The surface this nanobody covers has two parts: a methionine-rich helical face and, beside it, a strand whose backbone is open to hydrogen bonding. Both belong to the signal recognition particle 9 kDa protein of Entamoeba. All structures and outcomes here are computed rather than measured, with each change judged from the predicted interface.

Target sequence: MKVESLAKFREYAEALFRANQNTRYFMKYRDDDLIITLKVTDNVKTYTYDIKDRKEMNAVTELNMKMMSYMSGRTKLE

Starting nanobody: QVQLQESGGGLVQAGGSLRLSCTTSGRTSSIYEMSWFRQAPGEEREFVGAIDARSGRLYYADSVKGRFTISRDNAKNTFYLQMNSLKTEDTAVYYCAAMVFDPSTGYFDPGYWGQGTQVTVSS

Co-folded model of the target and the binder:
């Protein structure tokens, strides 16, 4: 499912990490249209967000740090 | 493939200073982002700070702002965490981590971690 905002993407990603231990997060550069896409999936549900504005990259860096923490298996989700 | 090795941990008194190093090897030009995390026994792994490898922009957790400084020496492939005004609550295993770009797939892989180095701050 393609998500319309970074805030919504983070909300769905955190909920998915809370619900399923198999949840993974990826960031992908799409060379064809020069877009960075964020992706979170548990192999059943998948959410994506295309970065709309380079100004979002600070918030994306903060998101990456949180997602890395979740994937380490050590972050308690609420 | 990228390898990360932390060093510089040890025992230090509260108020003291310590500098951690993370030496990187392999496809180091593919590193997009370098981060420091820490984990105390029985606690969740906590973000400490990061550097965006392309822009050099720095990020810090609120708990360490003004006390910790991240820097990098590209010639030595080394990423540093300078820790000043240390507190007992800074006691943890410190990890460096990387998000690495694979140009053949276009994916950024956040799964690269060092082995960790122990920092113990005594009162």
């Amino acid at each position: 499912m393609k998500v319309e905002s970074l805030a919504k993407f983070r909300e769905y990603a955190e909920a998915l990490f809370r619900a399923n231990q198999n949840t993974r997060y990826f960031m992908k550069y799409r060379d064809d249209d020069l877009i960075i896409t964020l992706k979170v999936t548990d192999n059943v549900k998948t959410y994506t967000y295309d970065i709309k504005d380079r100004k979002e990259m600070n918030a994306v860096t903060e998101l990456n740090m949180k997602m890395m923490s979740y994937m380490s298996g050590r972050t308690k989700l609420e | 493939q990228v390898q990360l090795q932390e060093s510089g941990g040890g025992l230090v008194q509260a108020g003291g200073s310590l500098r951690l190093s993370c030496t990187t090897s392999g496809r180091t030009s593919s590193i997009y982002e370098m981060s420091w995390f820490r984990q105390a026994p029985g606690e969740e792994r906590e973000f400490v700070g990061a550097i965006d490898a392309r822009s050099g922009r720095l990020y810090y957790a609120d708990s360490v702002k003004g006390r910790f400084t991240i820097s990098r020496d590209n010639a030595k492939n080394t990423f540093y965490l300078q820790m000043n005004s240390l507190k007992t609550e800074d006691t943890a295993v410190y990890y460096c981590a990387a998000m690495v770009f694979d140009p053949s797939t276009g994916y950024f892989d956040p799964g690269y971690w060092g082995q960790g180095t122990q920092v113990t701050v005594s009162s």

Numbering runs sequentially along each chain, not by an antibody scheme. At the start, the binder's framework residues Phe37, Phe47 and Trp113 lie over the target helix around Met65 and Met68. The binder's CDR2 loop reaches target Asn58, and its CDR3 loop pairs backbone to backbone with target Met27 and Tyr29.

Step 1 changes the binder's aspartate 52 to leucine, alanine 53 to serine and proline 110 to methionine. The first two sit in CDR2 without lasting target contact, while Pro110 in CDR3 rests on target Met68 and Met71. On evaluation, this binder is predicted to bind far more strongly than the start, and it becomes the current lead. Met110 lies against target Tyr25 and Met68, binder Phe101 picks up target Tyr29, and binder Tyr32 loses its packing against target Met27. A flexible hydrophobic chain bridging strand and helix is a plausible cause, though the CDR2 replacements may contribute.

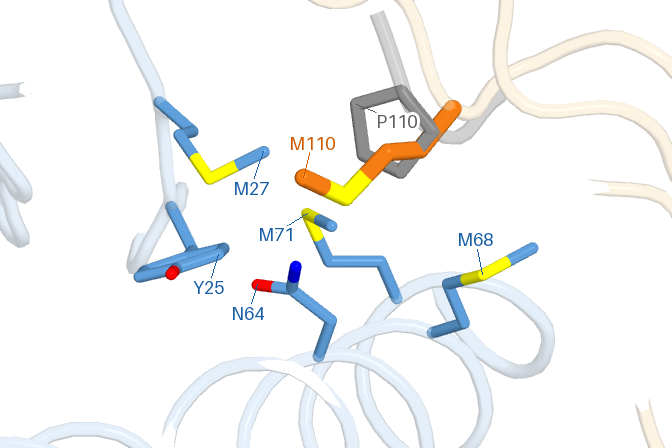
Proline 110 to methionine among target Tyr25, Met68 and Met71, with the old side chain gray, the new one orange and target residues blue. Dashes in these pictures mark polar contacts in a single prediction; the text goes by what most predictions agree on, which may be fewer bonds.

Step 2 changes threonine 105 to aspartate and tyrosine 107 to lysine in CDR3. Thr105 grazes target Lys28, and Tyr107 lies against target Phe26 and Lys28. Modelled against the target, the variant shows a large loss in affinity, so the lead stands. No reliable complex emerges. A lysine beside target Lys28 could be repelled, but the aspartate's effect cannot be separated out.

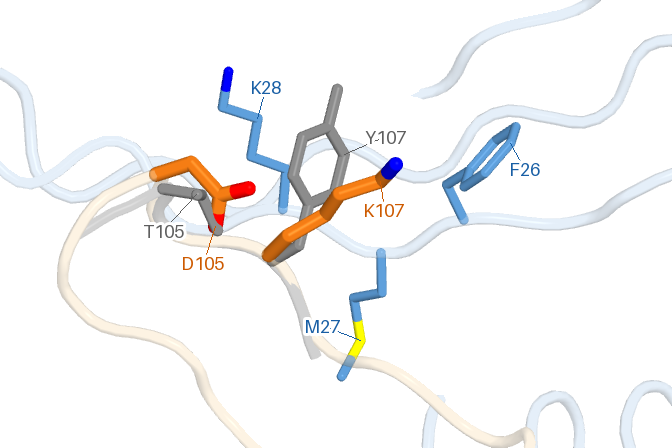
Tyrosine 107 to lysine and threonine 105 to aspartate, with target Phe26, Met27 and Lys28.

Step 3 changes tyrosine 107 to alanine and glycine 111 to serine. Tyr107 covers target Phe26 and Lys28, while Gly111, also in CDR3, has no regular partner. The short version: likely better binding, by prediction, and both replacements enter the current lead. Ala107 only brushes target Met27 and Lys28, and binder Phe108 stops packing against target Tyr29. These contacts do not explain the gain, but the tyrosine ring appears dispensable.

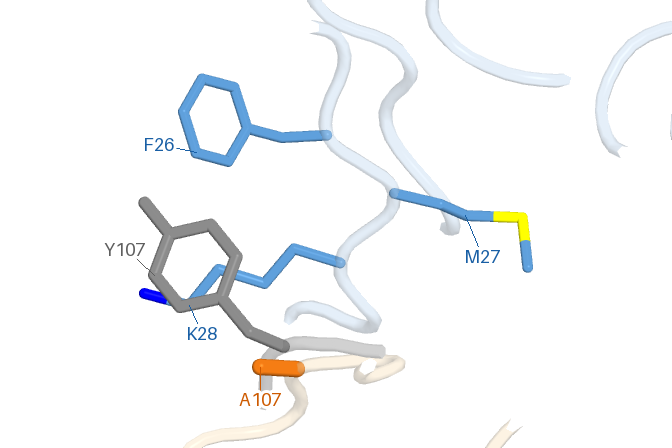
Tyrosine 107 to alanine, with target Phe26, Met27 and Lys28.

Step 4 changes glycine 106 to alanine, where the CDR3 backbone hydrogen-bonds to that of target Tyr29. The replacement reduces predicted affinity and is dropped. The hydrogen bond survives, and binder Ala107 and Phe108 even gain contact with target Lys28 and Tyr29, respectively. The cost may lie within the loop, since glycine allows backbone angles that other residues resist.

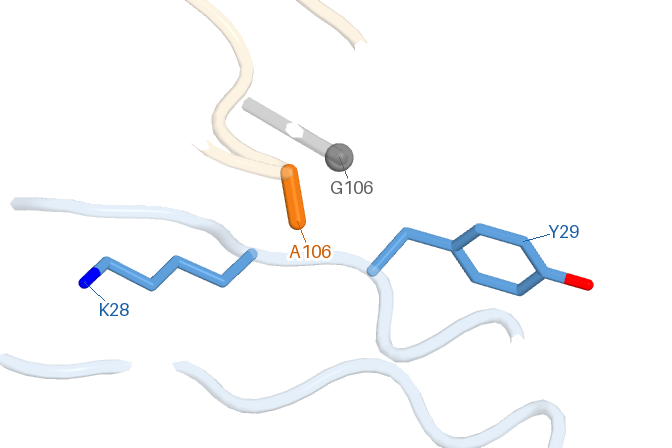
Glycine 106 to alanine, with target Lys28 and Tyr29.

Step 5 changes arginine 57 to leucine and phenylalanine 108 to arginine. Arg57 in CDR2 hydrogen-bonds to target Asn58. Phe108 pairs its backbone with target Met27 and leans on that residue and Lys28. The predicted effect on binding, judged against the current lead, is a large reduction. The binder's placement becomes uncertain. Losing a hydrogen-bond donor or bringing charge to a hydrophobic contact could each be responsible.

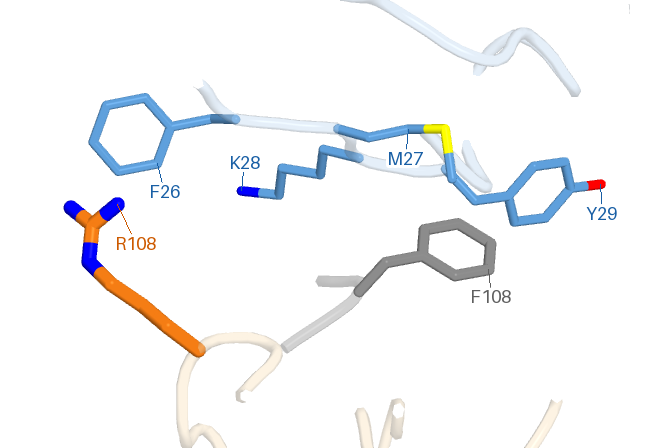
Phenylalanine 108 to arginine, laid onto the earlier design's pose, with target Phe26, Met27, Lys28 and Tyr29.

Step 6 changes arginine 57 to glutamine and phenylalanine 108 to isoleucine, again the partners of target Asn58 and Met27. Once evaluated, this binder is expected to bind far more weakly than the current lead. It finds no dependable orientation. Glutamine is still polar and isoleucine still hydrophobic, so reach or shape may matter at one or both positions.

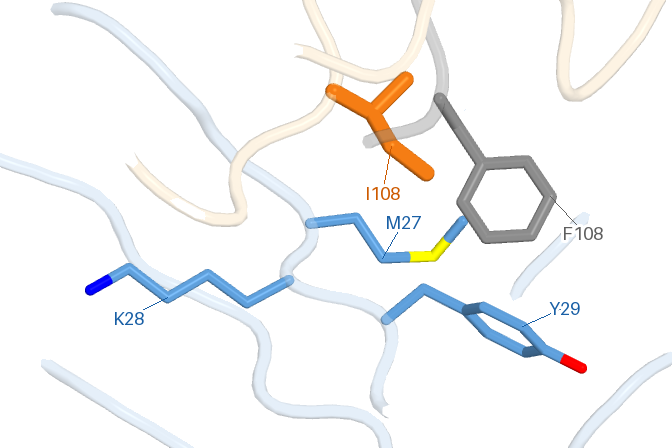
Phenylalanine 108 to isoleucine, with target Met27, Lys28 and Tyr29.

Step 7 changes tyrosine 59 to glutamine, alanine 107 to phenylalanine and phenylalanine 108 to isoleucine. Tyr59 in CDR2 hydrogen-bonds to target Asn58 and rests against it and Thr61, while the other two lie along target Met27 and Lys28. Set against the target, the variant gives a large loss in computed affinity. Its contacts cannot be trusted, but removing rings from both the helix and strand contacts is a possible cause.

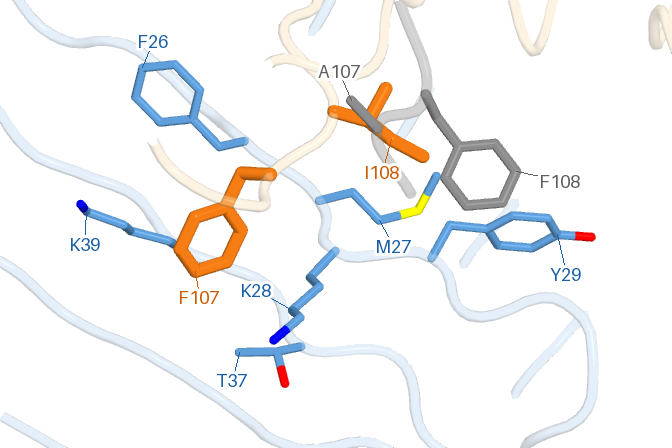
Phenylalanine 108 to isoleucine and alanine 107 to phenylalanine, with target Phe26 through Tyr29, Thr37 and Lys39.

Step 8 changes glycine 106 to tyrosine, at the backbone link to target Tyr29. In short, the prediction is much worse binding. The link persists and binder Phe108 gains target Tyr29, but binder Phe101 loses that residue and binder Phe37 loses target Ser69. Taken with the alanine result, this suggests that a side chain here strains the loop, and a bulky one more so.

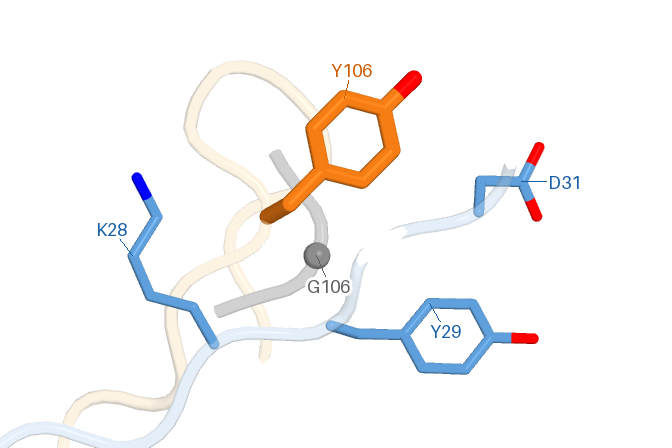
Glycine 106 to tyrosine, with target Lys28, Tyr29 and Asp31.

Step 9 changes tyrosine 59 to valine, glycine 106 to phenylalanine and methionine 110 to tryptophan. Tyr59 meets target Asn58 and Thr61, Gly106 bonds to target Tyr29, and Met110 spans target Tyr25 and Met68. The replacements sharply reduce predicted affinity, leaving no credible arrangement. A ring at 106 echoes step 8, although any of the three could contribute.

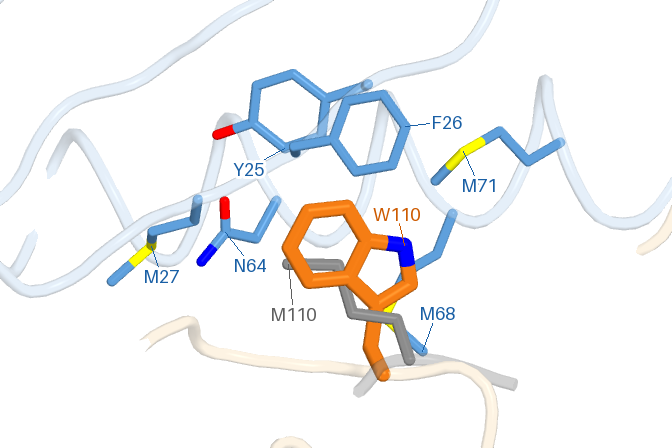
Methionine 110 to tryptophan, with target Tyr25, Met27, Met68 and Met71.

Step 10 changes glycine 106 to glutamine, phenylalanine 108 to valine and methionine 110 to tryptophan. These CDR3 residues follow the target strand past Tyr29, Met27 and Tyr25, respectively. Against the current lead, the modelled effect on binding is a steep reduction. The complex is poorly defined, perhaps because so much of the strand-pairing segment changes at once.

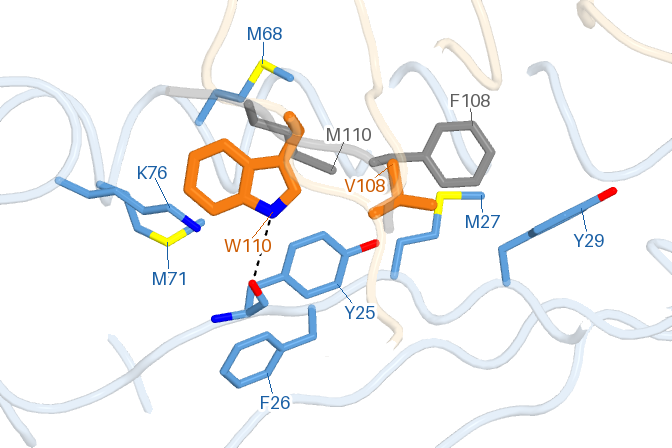
Methionine 110 to tryptophan and phenylalanine 108 to valine, with target Tyr25, Met27, Tyr29 and Met68.

Step 11 changes glutamate 33 to leucine in CDR1, where Glu33 presses against target Met65. Evaluation predicts that this binder binds more strongly than the current lead, which it replaces. Leu33 keeps the same partner, and binder Met99 gains contact with target Met68. This replacement is isolated, so the credit is its own. A hydrocarbon probably suits the nonpolar methionine better than a carboxylate, which is costly to shield from water.

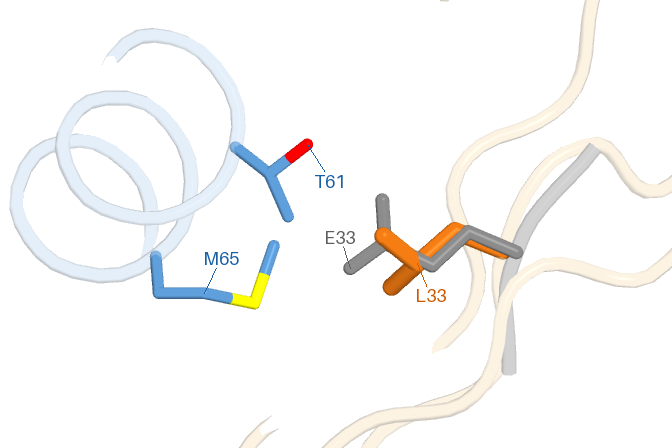
Glutamate 33 to leucine, with target Thr61 and Met65.

Step 12 changes serine 35 to threonine in CDR1 and alanine 50 to valine in CDR2. Both old residues skim target Met65, and Ser35 also just reaches target Met68. Modelled with the target, the variant shows a large loss in affinity. No convincing binding geometry remains. The extra branches may crowd a place where the target helix already sits close.

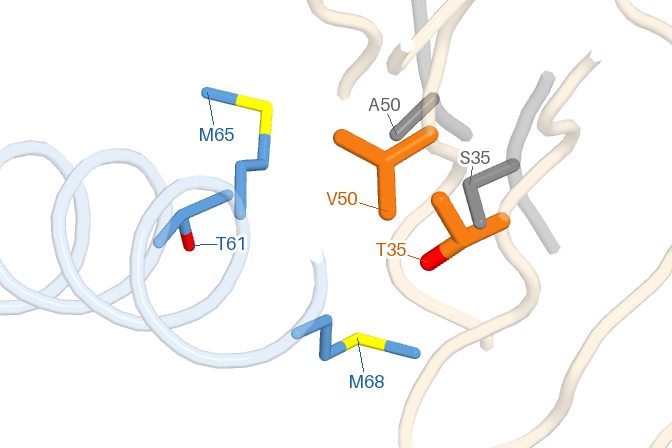
Serine 35 to threonine and alanine 50 to valine, with target Thr61, Met65 and Met68.

Step 13 changes methionine 99 to threonine and threonine 105 to glutamine in CDR3. Met99 lies on target Asn64 and Met68, while Thr105 lightly meets target Lys28. The short version of the prediction: likely much worse binding. The docking is too uncertain to read, but threonine may be too short and polar to cover the helix as methionine does.

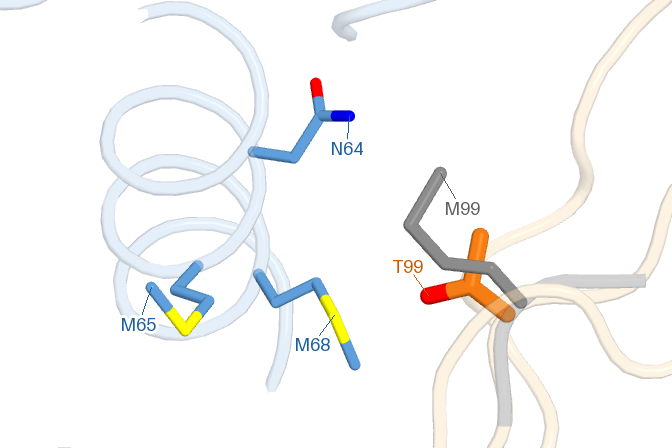
Methionine 99 to threonine, with target Asn64, Met65 and Met68.

Step 14 changes alanine 107 to tryptophan and phenylalanine 108 to tryptophan. Ala107 grazes target Met27 and Lys28, and Phe108 holds target Met27 through both packing and a backbone bond. The pair greatly reduces computed affinity. The binder has no settled position, possibly because adjacent bulky rings hinder its close approach to the strand.

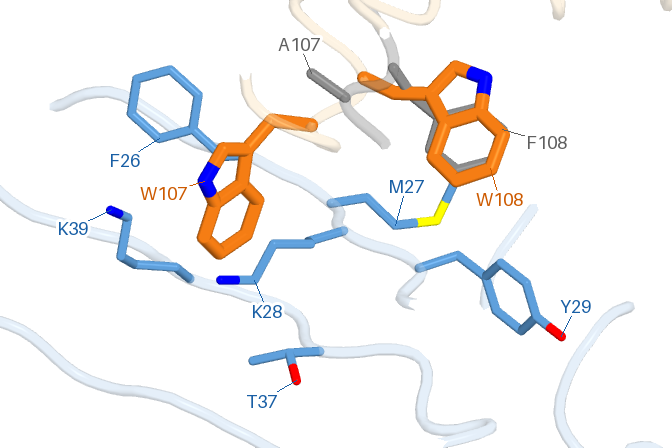
Phenylalanine 108 to tryptophan and alanine 107 to tryptophan, with target Phe26 through Tyr29, Thr37 and Lys39.

Step 15 changes tyrosine 32 to methionine, leucine 33 to threonine and arginine 57 to lysine. Tyr32 in CDR1 brushes target Met27 and Met57, Leu33 sits on target Met65, and Arg57 bonds to target Asn58. The expected effect on binding, relative to the current lead, is a large reduction, with no trustworthy structure. Giving up the leucine favored in step 11 may account for some of it.

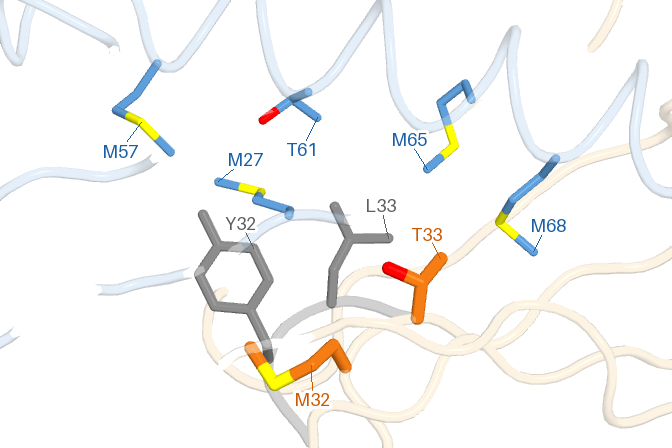
Leucine 33 to threonine and tyrosine 32 to methionine, with target Met27, Met57, Thr61 and Met65.

Step 16 changes alanine 98 to methionine and methionine 110 to tryptophan in CDR3. Ala98 just reaches target Met68, and Met110 nestles among target Tyr25, Met68 and Met71. On evaluation, this binder is predicted to bind far more weakly than the current lead. Trp110 keeps those partners and adds target Phe26 and Met27, Met98 stays marginal, and binder Met99 loses target Met68. The added bulk may disturb neighboring packing, so touching more of the target need not mean fitting it better.

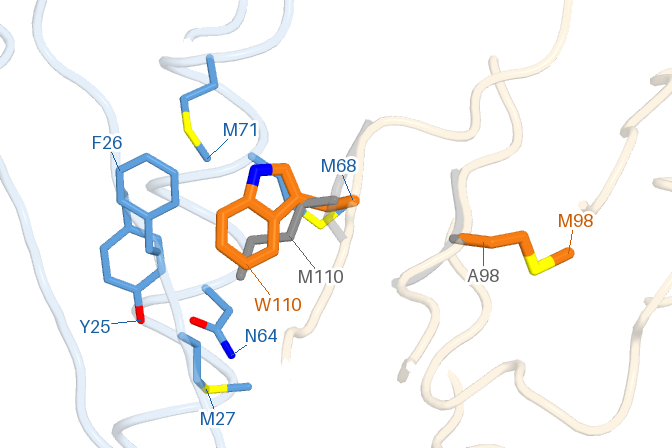
Methionine 110 to tryptophan and alanine 98 to methionine, with target Tyr25, Phe26, Met27, Met68 and Met71.

Step 17 changes tyrosine 32 to phenylalanine, tyrosine 59 to threonine and alanine 98 to tryptophan. Tyr32 skims target Met27 and Met57, Tyr59 engages target Asn58 and Thr61, and Ala98 grazes target Met68. Assessed against the target, the variant shows a large predicted loss in affinity. Its placement is unresolved. Threonine may fall short of target Asn58, or tryptophan may lack room.

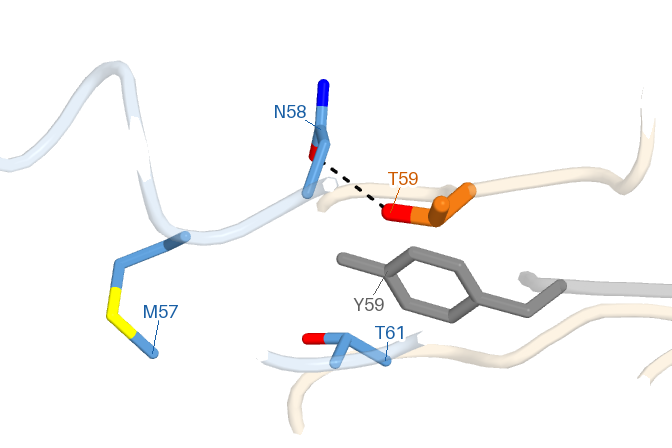
Tyrosine 59 to threonine, with target Met57, Asn58 and Thr61.

Step 18 changes tyrosine 59 to phenylalanine, phenylalanine 101 to glutamine and threonine 105 to isoleucine. Tyr59 hydrogen-bonds to target Asn58, Phe101 in CDR3 rests on target Tyr29, and Thr105 brushes target Lys28. In brief, much worse binding is predicted, and no clear complex forms. The missing hydroxyl at 59 and the missing ring at 101 are both candidate causes.

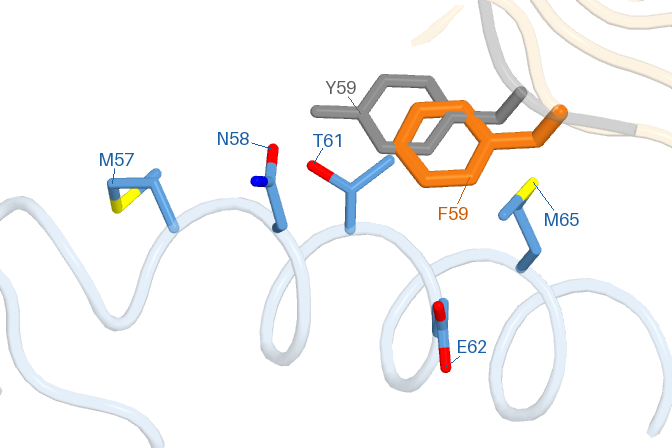
Tyrosine 59 to phenylalanine, with target Asn58, Thr61 and Met65.

The best design overall is the lead from step 11, predicted to bind far better than the start, with moderate confidence in its interface. It carries glutamate 33 to leucine, aspartate 52 to leucine, alanine 53 to serine, tyrosine 107 to alanine, proline 110 to methionine and glycine 111 to serine.

Final nanobody: QVQLQESGGGLVQAGGSLRLSCTTSGRTSSIYLMSWFRQAPGEEREFVGAILSRSGRLYYADSVKGRFTISRDNAKNTFYLQMNSLKTEDTAVYYCAAMVFDPSTGAFDMSYWGQGTQVTVSS

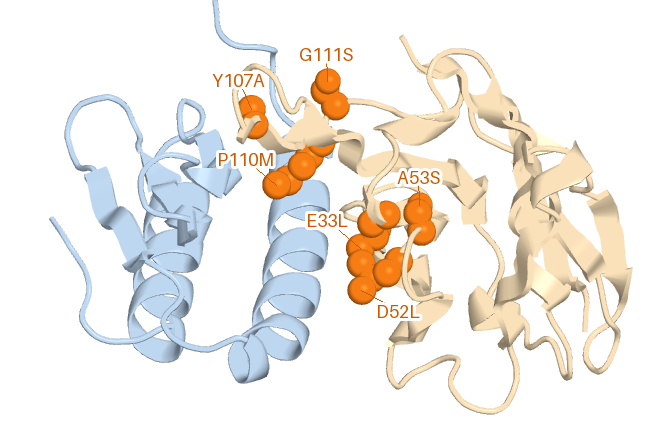
The whole final complex, with the target pale blue, the binder pale orange and side chains that differ from the start as orange spheres.

On the target helix, the predictions favor a close hydrophobic cover. Binder Leu33, Phe37 and Phe47 meet target Met65, while binder Met99, Met110 and Trp113 gather around target Met68. Leucine over glutamate at 33 is the only gain traced to a single replacement. Methionine at 110, which also reaches target Tyr25, belongs to the largest gain but shares the credit. Polar contacts flank this patch: binder Arg57 and Tyr59 hydrogen-bond to target Asn58, and binder Arg45 makes a backbone hydrogen bond with target Ser69.

Along the target strand, the predictions favor backbone pairing through binder Gly106 and Phe108, with the Phe108 side chain on target Met27 and binder Phe101 on target Tyr29. Alanine suffices at binder position 107. The clearest thing to avoid is a side chain at binder 106, where alanine and tyrosine each do worse on their own. The other cautions for the binder rest on combined replacements and are less certain: exchanging Phe108, Arg57 or Tyr59, shortening Met99, placing tryptophan at 110, or enlarging the small residues at 35, 50 and 98.